Researcher: The target is a nuclease A inhibitor family protein from Cyanophyceae: MINQVTENLKQTSHDLLMMSESEYPFEVVCWKDQAQEPLTNEKLLQLTSHPLETPIELVDLDYFFRNSAEEKEWHNEIQKQDVQKFQTMLKTLKHNLTDIQVYRLGTINIDVYIIGKTASGDLAGISTKVVET

The starting design is a 79-residue minibinder: SSFKEIIEYQMNRATERFLFKLGNLLKKLREALIKYYFGQPESDQDEEDTRKLIIELQAMIPEAFINYAKEIKALKALQ

This is the structural model for those sequences.
Amino acid sequence: MINQVTENLKQTSHDLLMMSESEYPFEVVCWKDQAQEPLTNEKLLQLTSHPLETPIELVDLDYFFRNSAEEKEWHNEIQKQDVQKFQTMLKTLKHNLTDIQVYRLGTINIDVYIIGKTASGDLAGISTKVVET
Amino acid sequence: SSFKEIIEYQMNRATERFLFKLGNLLKKLREALIKYYFGQPESDQDEEDTRKLIIELQAMIPEAFINYAKEIKALKALQ
Repeated sequence: MINQVTENLKQTSHDLLMMSESEYPFEVVCWKDQAQEPLTNEKLLQLTSHPLETPIELVDLDYFFRNSAEEKEWHNEIQKQDVQKFQTMLKTLKHNLTDIQVYRLGTINIDVYIIGKTASGDLAGISTKVVET
Repeated sequence: SSFKEIIEYQMNRATERFLFKLGNLLKKLREALIKYYFGQPESDQDEEDTRKLIIELQAMIPEAFINYAKEIKALKALQ
């Protein structure tokens, strides 16, 4: 799929890794015409190929990225560049998407979906993985 | 970016992964301790399982520190 939203998301996310007990890259997600109705837990699990029983947790977007998007005085140049890239990705998400929600699917090996609505009626965003053993 | 900066960056990433692991272990240990000493077990087996979990979590904490120290030592050896 070629559209400006997914290109903007790809450009700002492709060099980043999400930190947890592990490090995982971001992938761009686009579900065409799926913003016509509310995104239910059942629909989310279907779209992401998870069992119906998979636990889902909602997290605030700014809270999810609170540590990644904050520059610290002791950061070296590489760390400062990472923070700036995370800040840019966060701005890009907010500029291209409305009603952004962060979904954490499962336990231990958690799939994270950051999904909002595009102006064209799609659900789009990015996904990653975190580990909480 | 210099090689030294890259190694320092990797040490900081290793430290963050360790802190995440330690935080998760401590949270689980706290929850298990509260359940075991102040909760109502579902059965004698549930109570025993909770006790065994506490022992396991207590052992995992020093193991996490040892693994972190090994990782940092390996990175410092590259400098």

Where do they meet?

Modeller: Every structure and outcome here is computed, and none comes from a binding measurement. The binder's first helix lies across a largely acidic site: target loop residues L17, M19 to E23 and the terminal T133, plus helical I78, Q79 and D82. Binder R13 and R17 form salt bridges with target E23, while binder F20, K21 and N24 gather around target E21.

Researcher: What does S1Y do, at the binder's tip?

Modeller: The modelled interface is essentially unchanged. Serine only grazes target I78, whereas tyrosine rests against it and hydrogen-bonds to target Q81. The added contacts bring no clear benefit, so S1 stays.

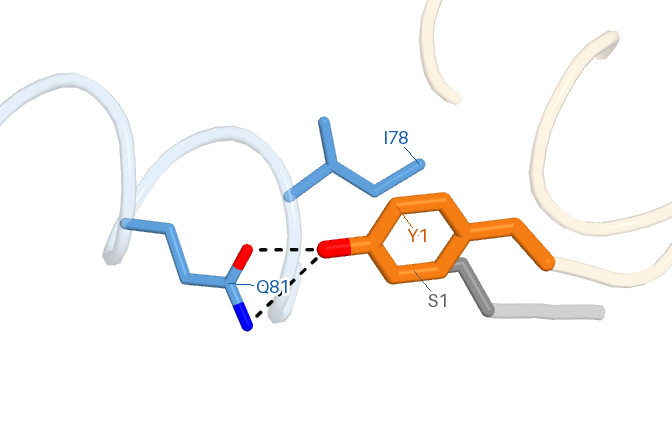
S1Y beside target I78 and Q81, with the old side chain gray, the new one orange and target residues blue. Only one of the repeated predictions is pictured each time, with dashes for its possible hydrogen bonds; only those that persist from model to model count as bonds in the text.

Researcher: And F20H, in the first helix?

Modeller: It improves the modelled interface and becomes the baseline. Phenylalanine touches target M19, S20 and E21; histidine keeps the latter two, and binder E16 now meets M19. A smaller, polar ring may suit this loop, though the contacts don't establish why.

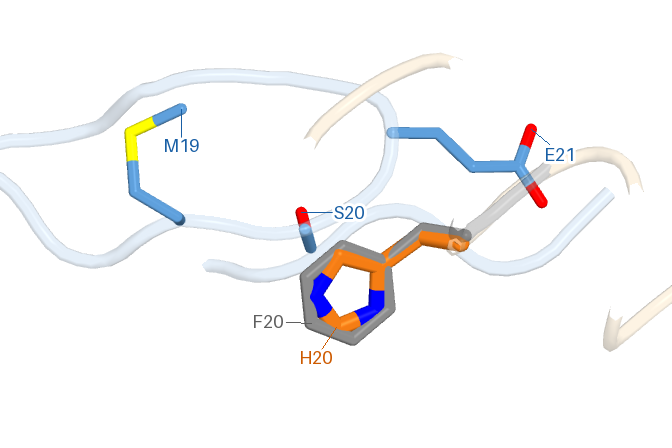
F20H with target M19, S20 and E21.

Researcher: What about K28H, further along that helix?

Modeller: There is no appreciable change. Histidine preserves lysine's hydrogen bond to the backbone of target T133 but loses the packing against that residue. The baseline keeps K28.

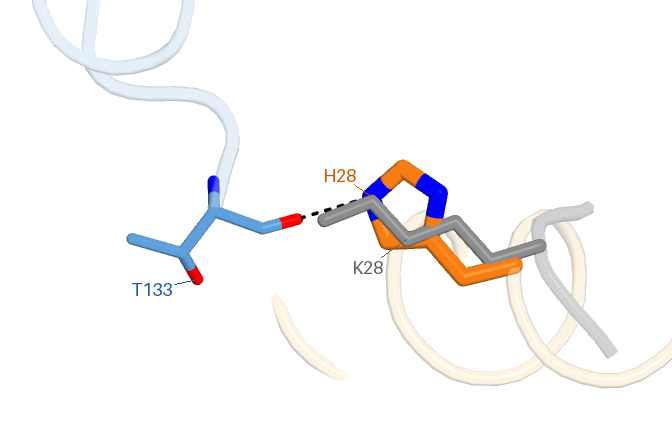
K28H with target T133.

Researcher: How does H20F+F38S+P41F fare?

Modeller: The modelled interface deteriorates, so the candidate is dropped. Phenylalanine at 20 regains target M19, while binder positions 38 and 41 make no lasting target contact before or after. This fits the earlier preference for histidine, but the other substitutions could contribute.

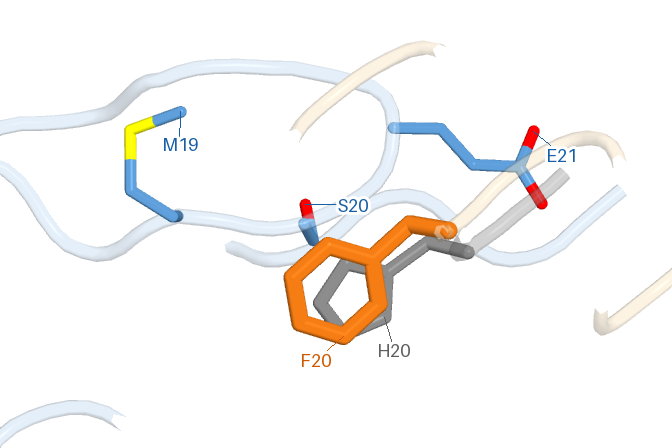
H20F with target M19, S20 and E21.

Researcher: What happens with K21E?

Modeller: A large deterioration follows, and K21 stays. The baseline's lysine forms a salt bridge with target E21 and a hydrogen bond with target T133. With glutamate, the binder cannot be placed reliably, plausibly because the new negative charge repels the acidic loop.

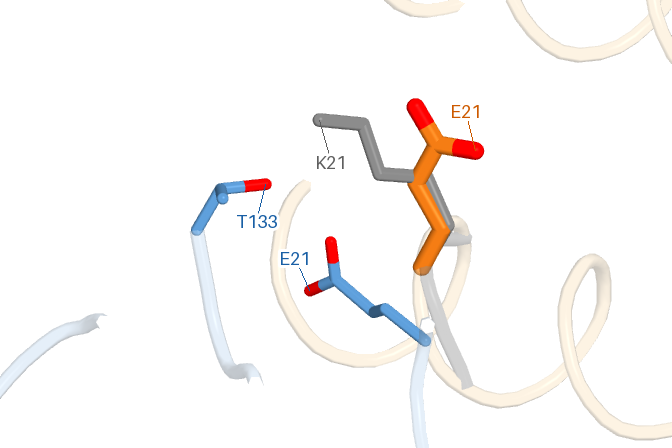
K21E, laid onto the baseline's pose, with target E21 and T133.

Researcher: And K21S at the same position?

Modeller: The modelled interface deteriorates sharply here too. Serine still touches target E21, but the salt bridge and hydrogen bond go, and binder N24 loses contact with target E132. Repulsion alone therefore seems insufficient: lysine's reach or positive charge probably matters. It is retained.

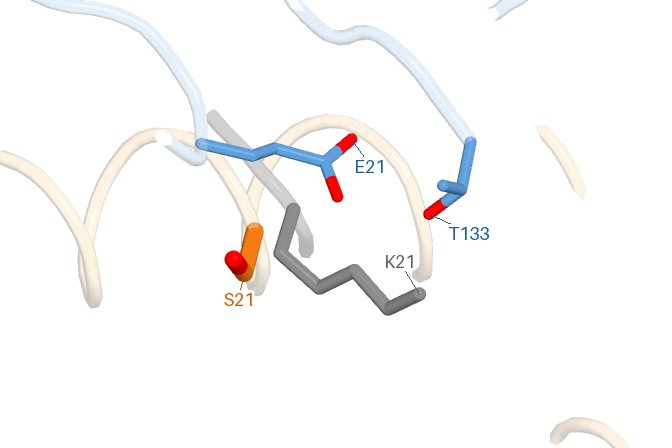
K21S with target E21 and T133.

Researcher: What does R17V do, one turn earlier?

Modeller: It causes a marked deterioration and is discarded. Arginine stretches along target M19, E21 and S22 and pairs with E23. Short, uncharged valine reaches only E21, apparently sacrificing both surface coverage and charge pairing.

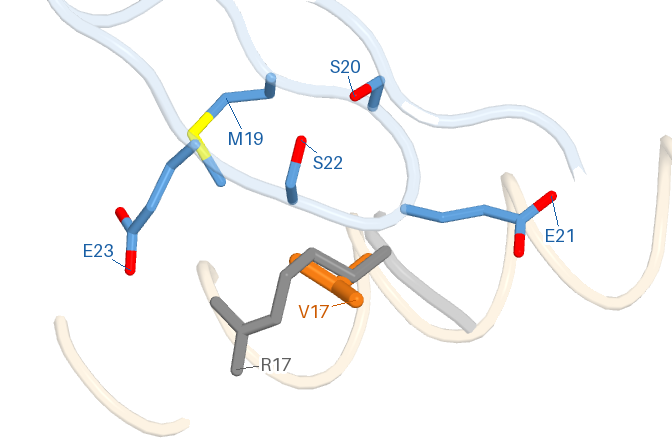
R17V with target M19 through E23.

Researcher: How about F3Y+I6S+K28H?

Modeller: Together they improve the modelled interface, giving a new baseline. Binder Y3 reaches target I78, which F3 did not hold, while S6 gives up isoleucine's faint contact there. H28 keeps the backbone bond to target T133. Binder K4 gains salt bridges to target D15 and D82, though near the like-charged K85, and binder Y9 loses its hydrogen bond to D82. K28H alone was neutral, suggesting the amino-terminal pair matters, but neither member is isolated.

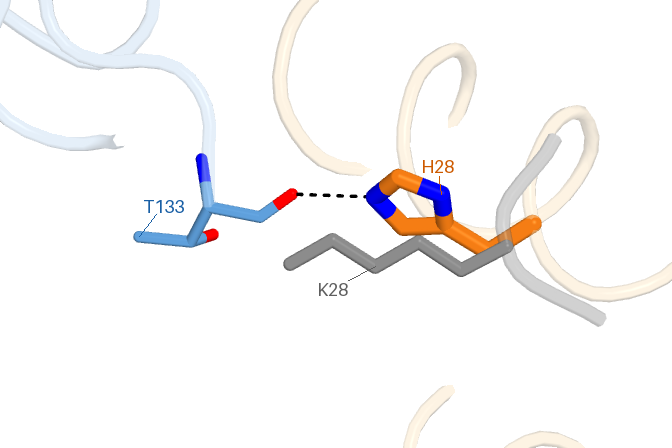
K28H with target T133.

Researcher: What comes of R13I+R17K+K21P?

Modeller: The modelled interface deteriorates greatly, and the baseline stands. Both arginines paired with target E23, and the lysine with target E21; now no dependable arrangement emerges. Isoleucine removes a charge, lysine offers fewer hydrogen bonds than arginine, and proline can disrupt a helix. Their shares cannot be separated.

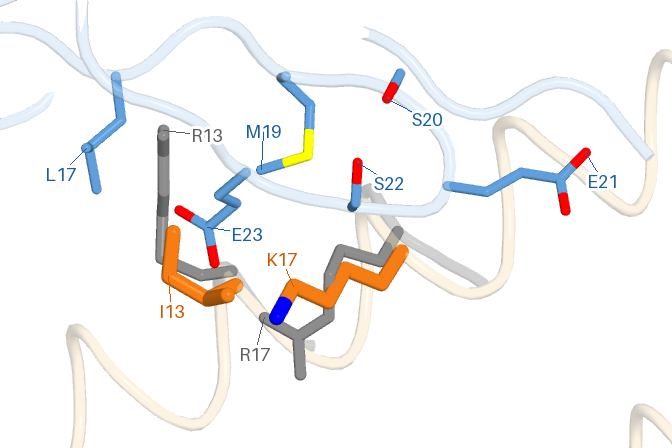
R17K and R13I, laid onto the baseline's pose, with target L17 and M19 through E23.

Researcher: And K4R+H20V+K21H?

Modeller: This candidate brings a steep deterioration and is set aside. Binder R4 holds target D15 but loses D82. H20, by now touching target M19, S20 and E21, becomes a valine touching only S20. Binder H21 hydrogen-bonds to target E21 but lacks the salt bridge and the bond to T133. Any of these losses could matter.

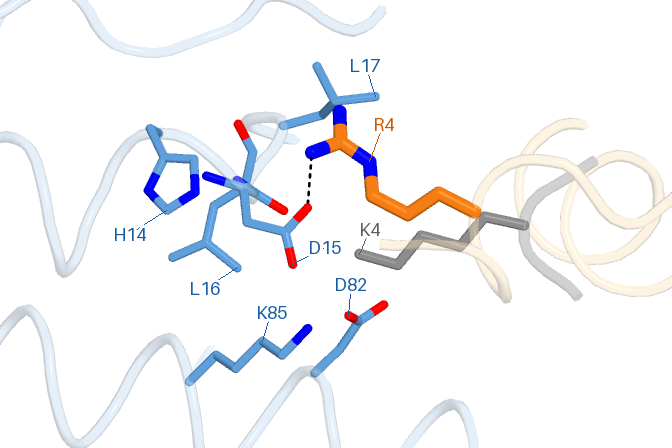
K4R with target H14 through L17, D82 and K85.

Researcher: What about E16M, midway along the first helix?

Modeller: The modelled interface improves, and this becomes the baseline. Both side chains contact target M19, but methionine plausibly offers a better hydrophobic partner while removing a negative charge near an acidic surface. The gain comes despite binder K4 losing its salt bridge to target D15, and binder K21 losing its bonds to target E21 and T133.

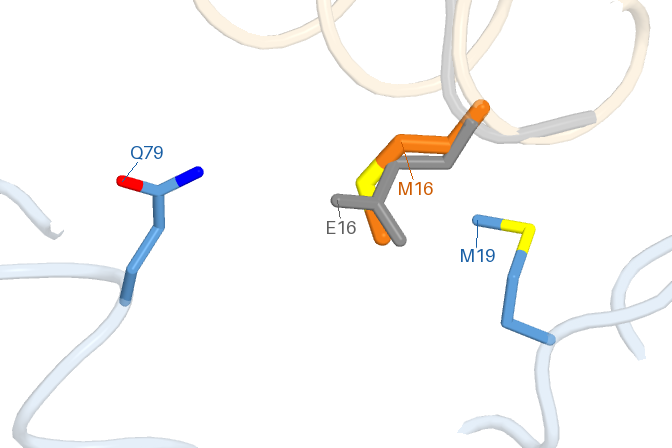
E16M with target M19 and Q79.

Researcher: How does R13S+K21H+M60N turn out?

Modeller: It deteriorates the modelled interface severely and is not kept. In the baseline, R13 contacts target M19 and pairs with E23, K21 leans on target E21, and M60, in the second helix, just brushes target T133. The candidate has no trustworthy placement. Losing two positive charges is a likely cause, though no substitution is isolated.

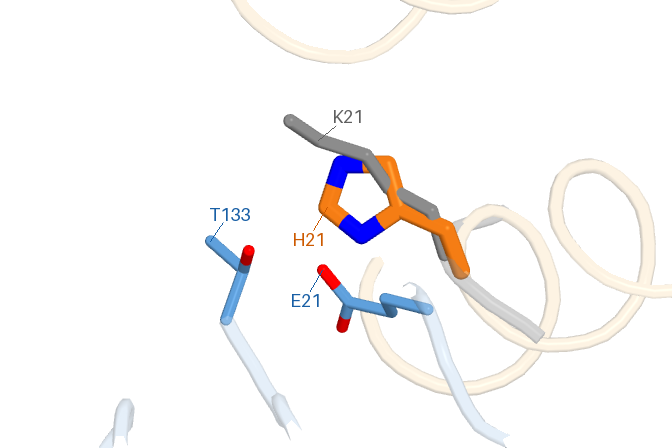
K21H, laid onto the baseline's pose, with target E21 and T133.

Researcher: And T15S, also in the first helix?

Modeller: The modelled interface holds level. Neither threonine nor serine consistently touches the target, so removing a methyl group presumably matters little. T15 stays.

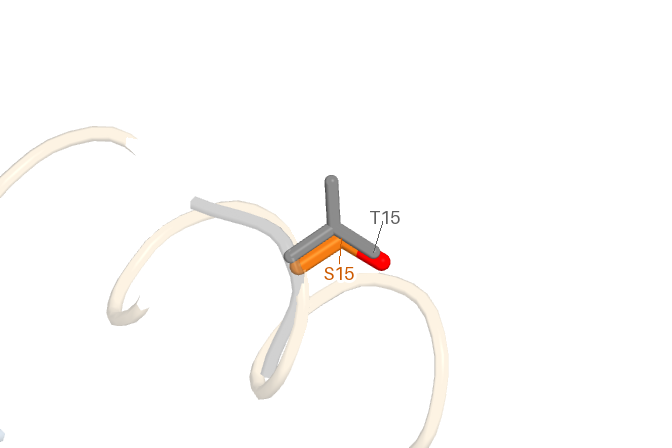
T15S, with no target residue close enough to be drawn.

Researcher: What does H20Y do?

Modeller: It makes little difference. Tyrosine covers target M19, S20 and E21 just as histidine does, so a larger ring fits. The baseline keeps histidine.

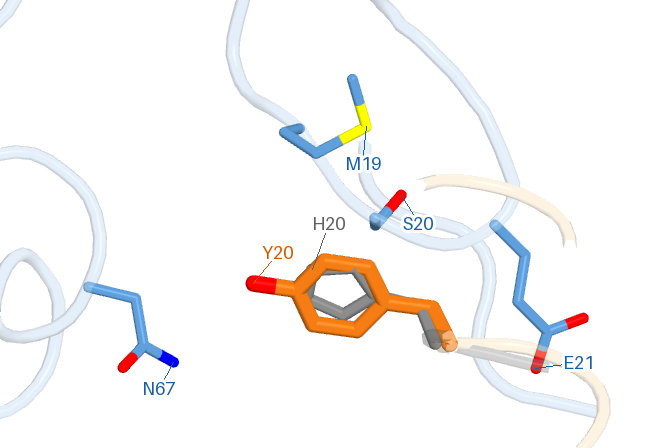
H20Y with target M19, S20, E21 and N67.

Researcher: What about Y9D, earlier in the helix?

Modeller: The modelled interface deteriorates, so Y9 remains. Tyrosine lies against target I78, whereas aspartate makes no stable contact, and binder R17 loses target M19. Lost hydrophobic cover and a negative charge near target D82 are plausible causes. Binder K21 recovers its bonds to target E21 and T133, which does not compensate.

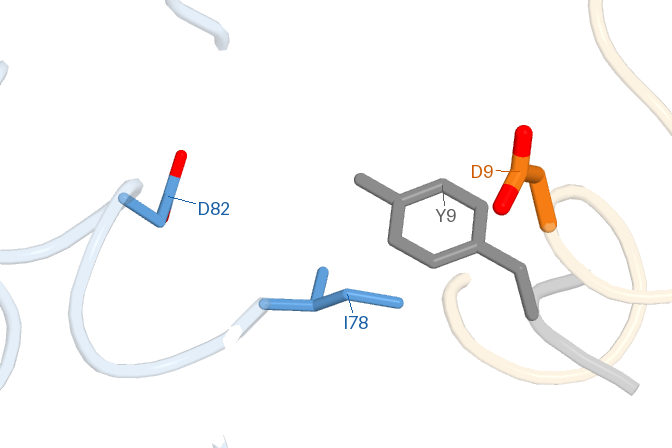
Y9D with target I78 and D82.

Researcher: And H20L?

Modeller: The outcome is about the same, and H20 is kept. Leucine contacts target M19 and S20 but lets go of E21. Neither a ring nor polarity seems essential here, leaving histidine's earlier advantage over phenylalanine unexplained.

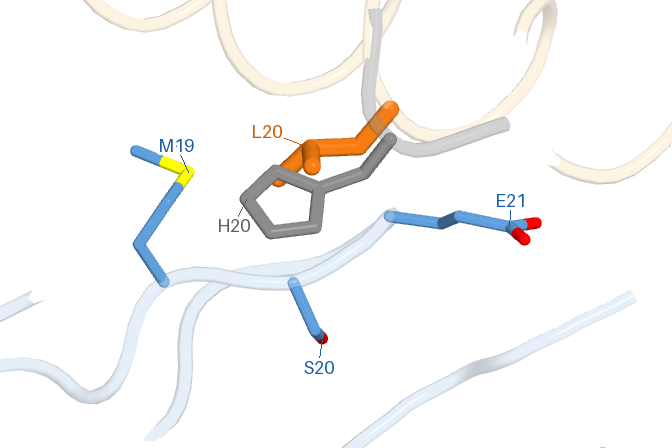
H20L with target M19, S20 and E21.

Researcher: Which design comes out best overall?

Modeller: The one carrying F3Y+I6S+E16M+F20H+K28H, whose modelled interface is confidently predicted and greatly improved over the start: SSYKESIEYQMNRATMRFLHKLGNLLKHLREALIKYYFGQPESDQDEEDTRKLIIELQAMIPEAFINYAKEIKALKALQ

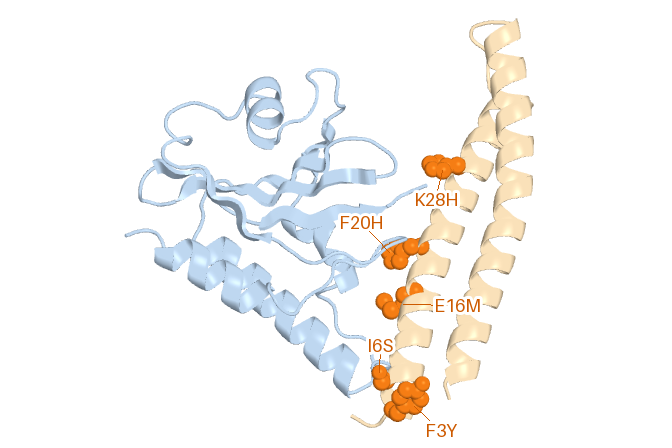
The final complex, with the target pale blue, the binder pale orange and side chains that differ from the start as orange spheres.

Researcher: What does this target want from a binder?

Modeller: The predictions favor a helix presenting long, positive side chains to the target's acidic loop. Binder R17 and K21 have the clearest support, beside target E23 and E21, although K21's salt bridge is not always present. Binder R13 also pairs with E23, but changes only alongside other substitutions.

They also favor hydrophobic cover, with binder M16 against target M19 and binder Y9 against target I78. Binder position 20 accepts histidine, tyrosine or leucine, with phenylalanine less favored. At the edge, binder N24 hydrogen-bonds to target E21, and either lysine or histidine at 28 holds the backbone of T133.

The predictions disfavor acidic residues at binder positions 9, 16 and 21, and short side chains at 17 and 21. Extra contacts alone do not guarantee a better modelled interface.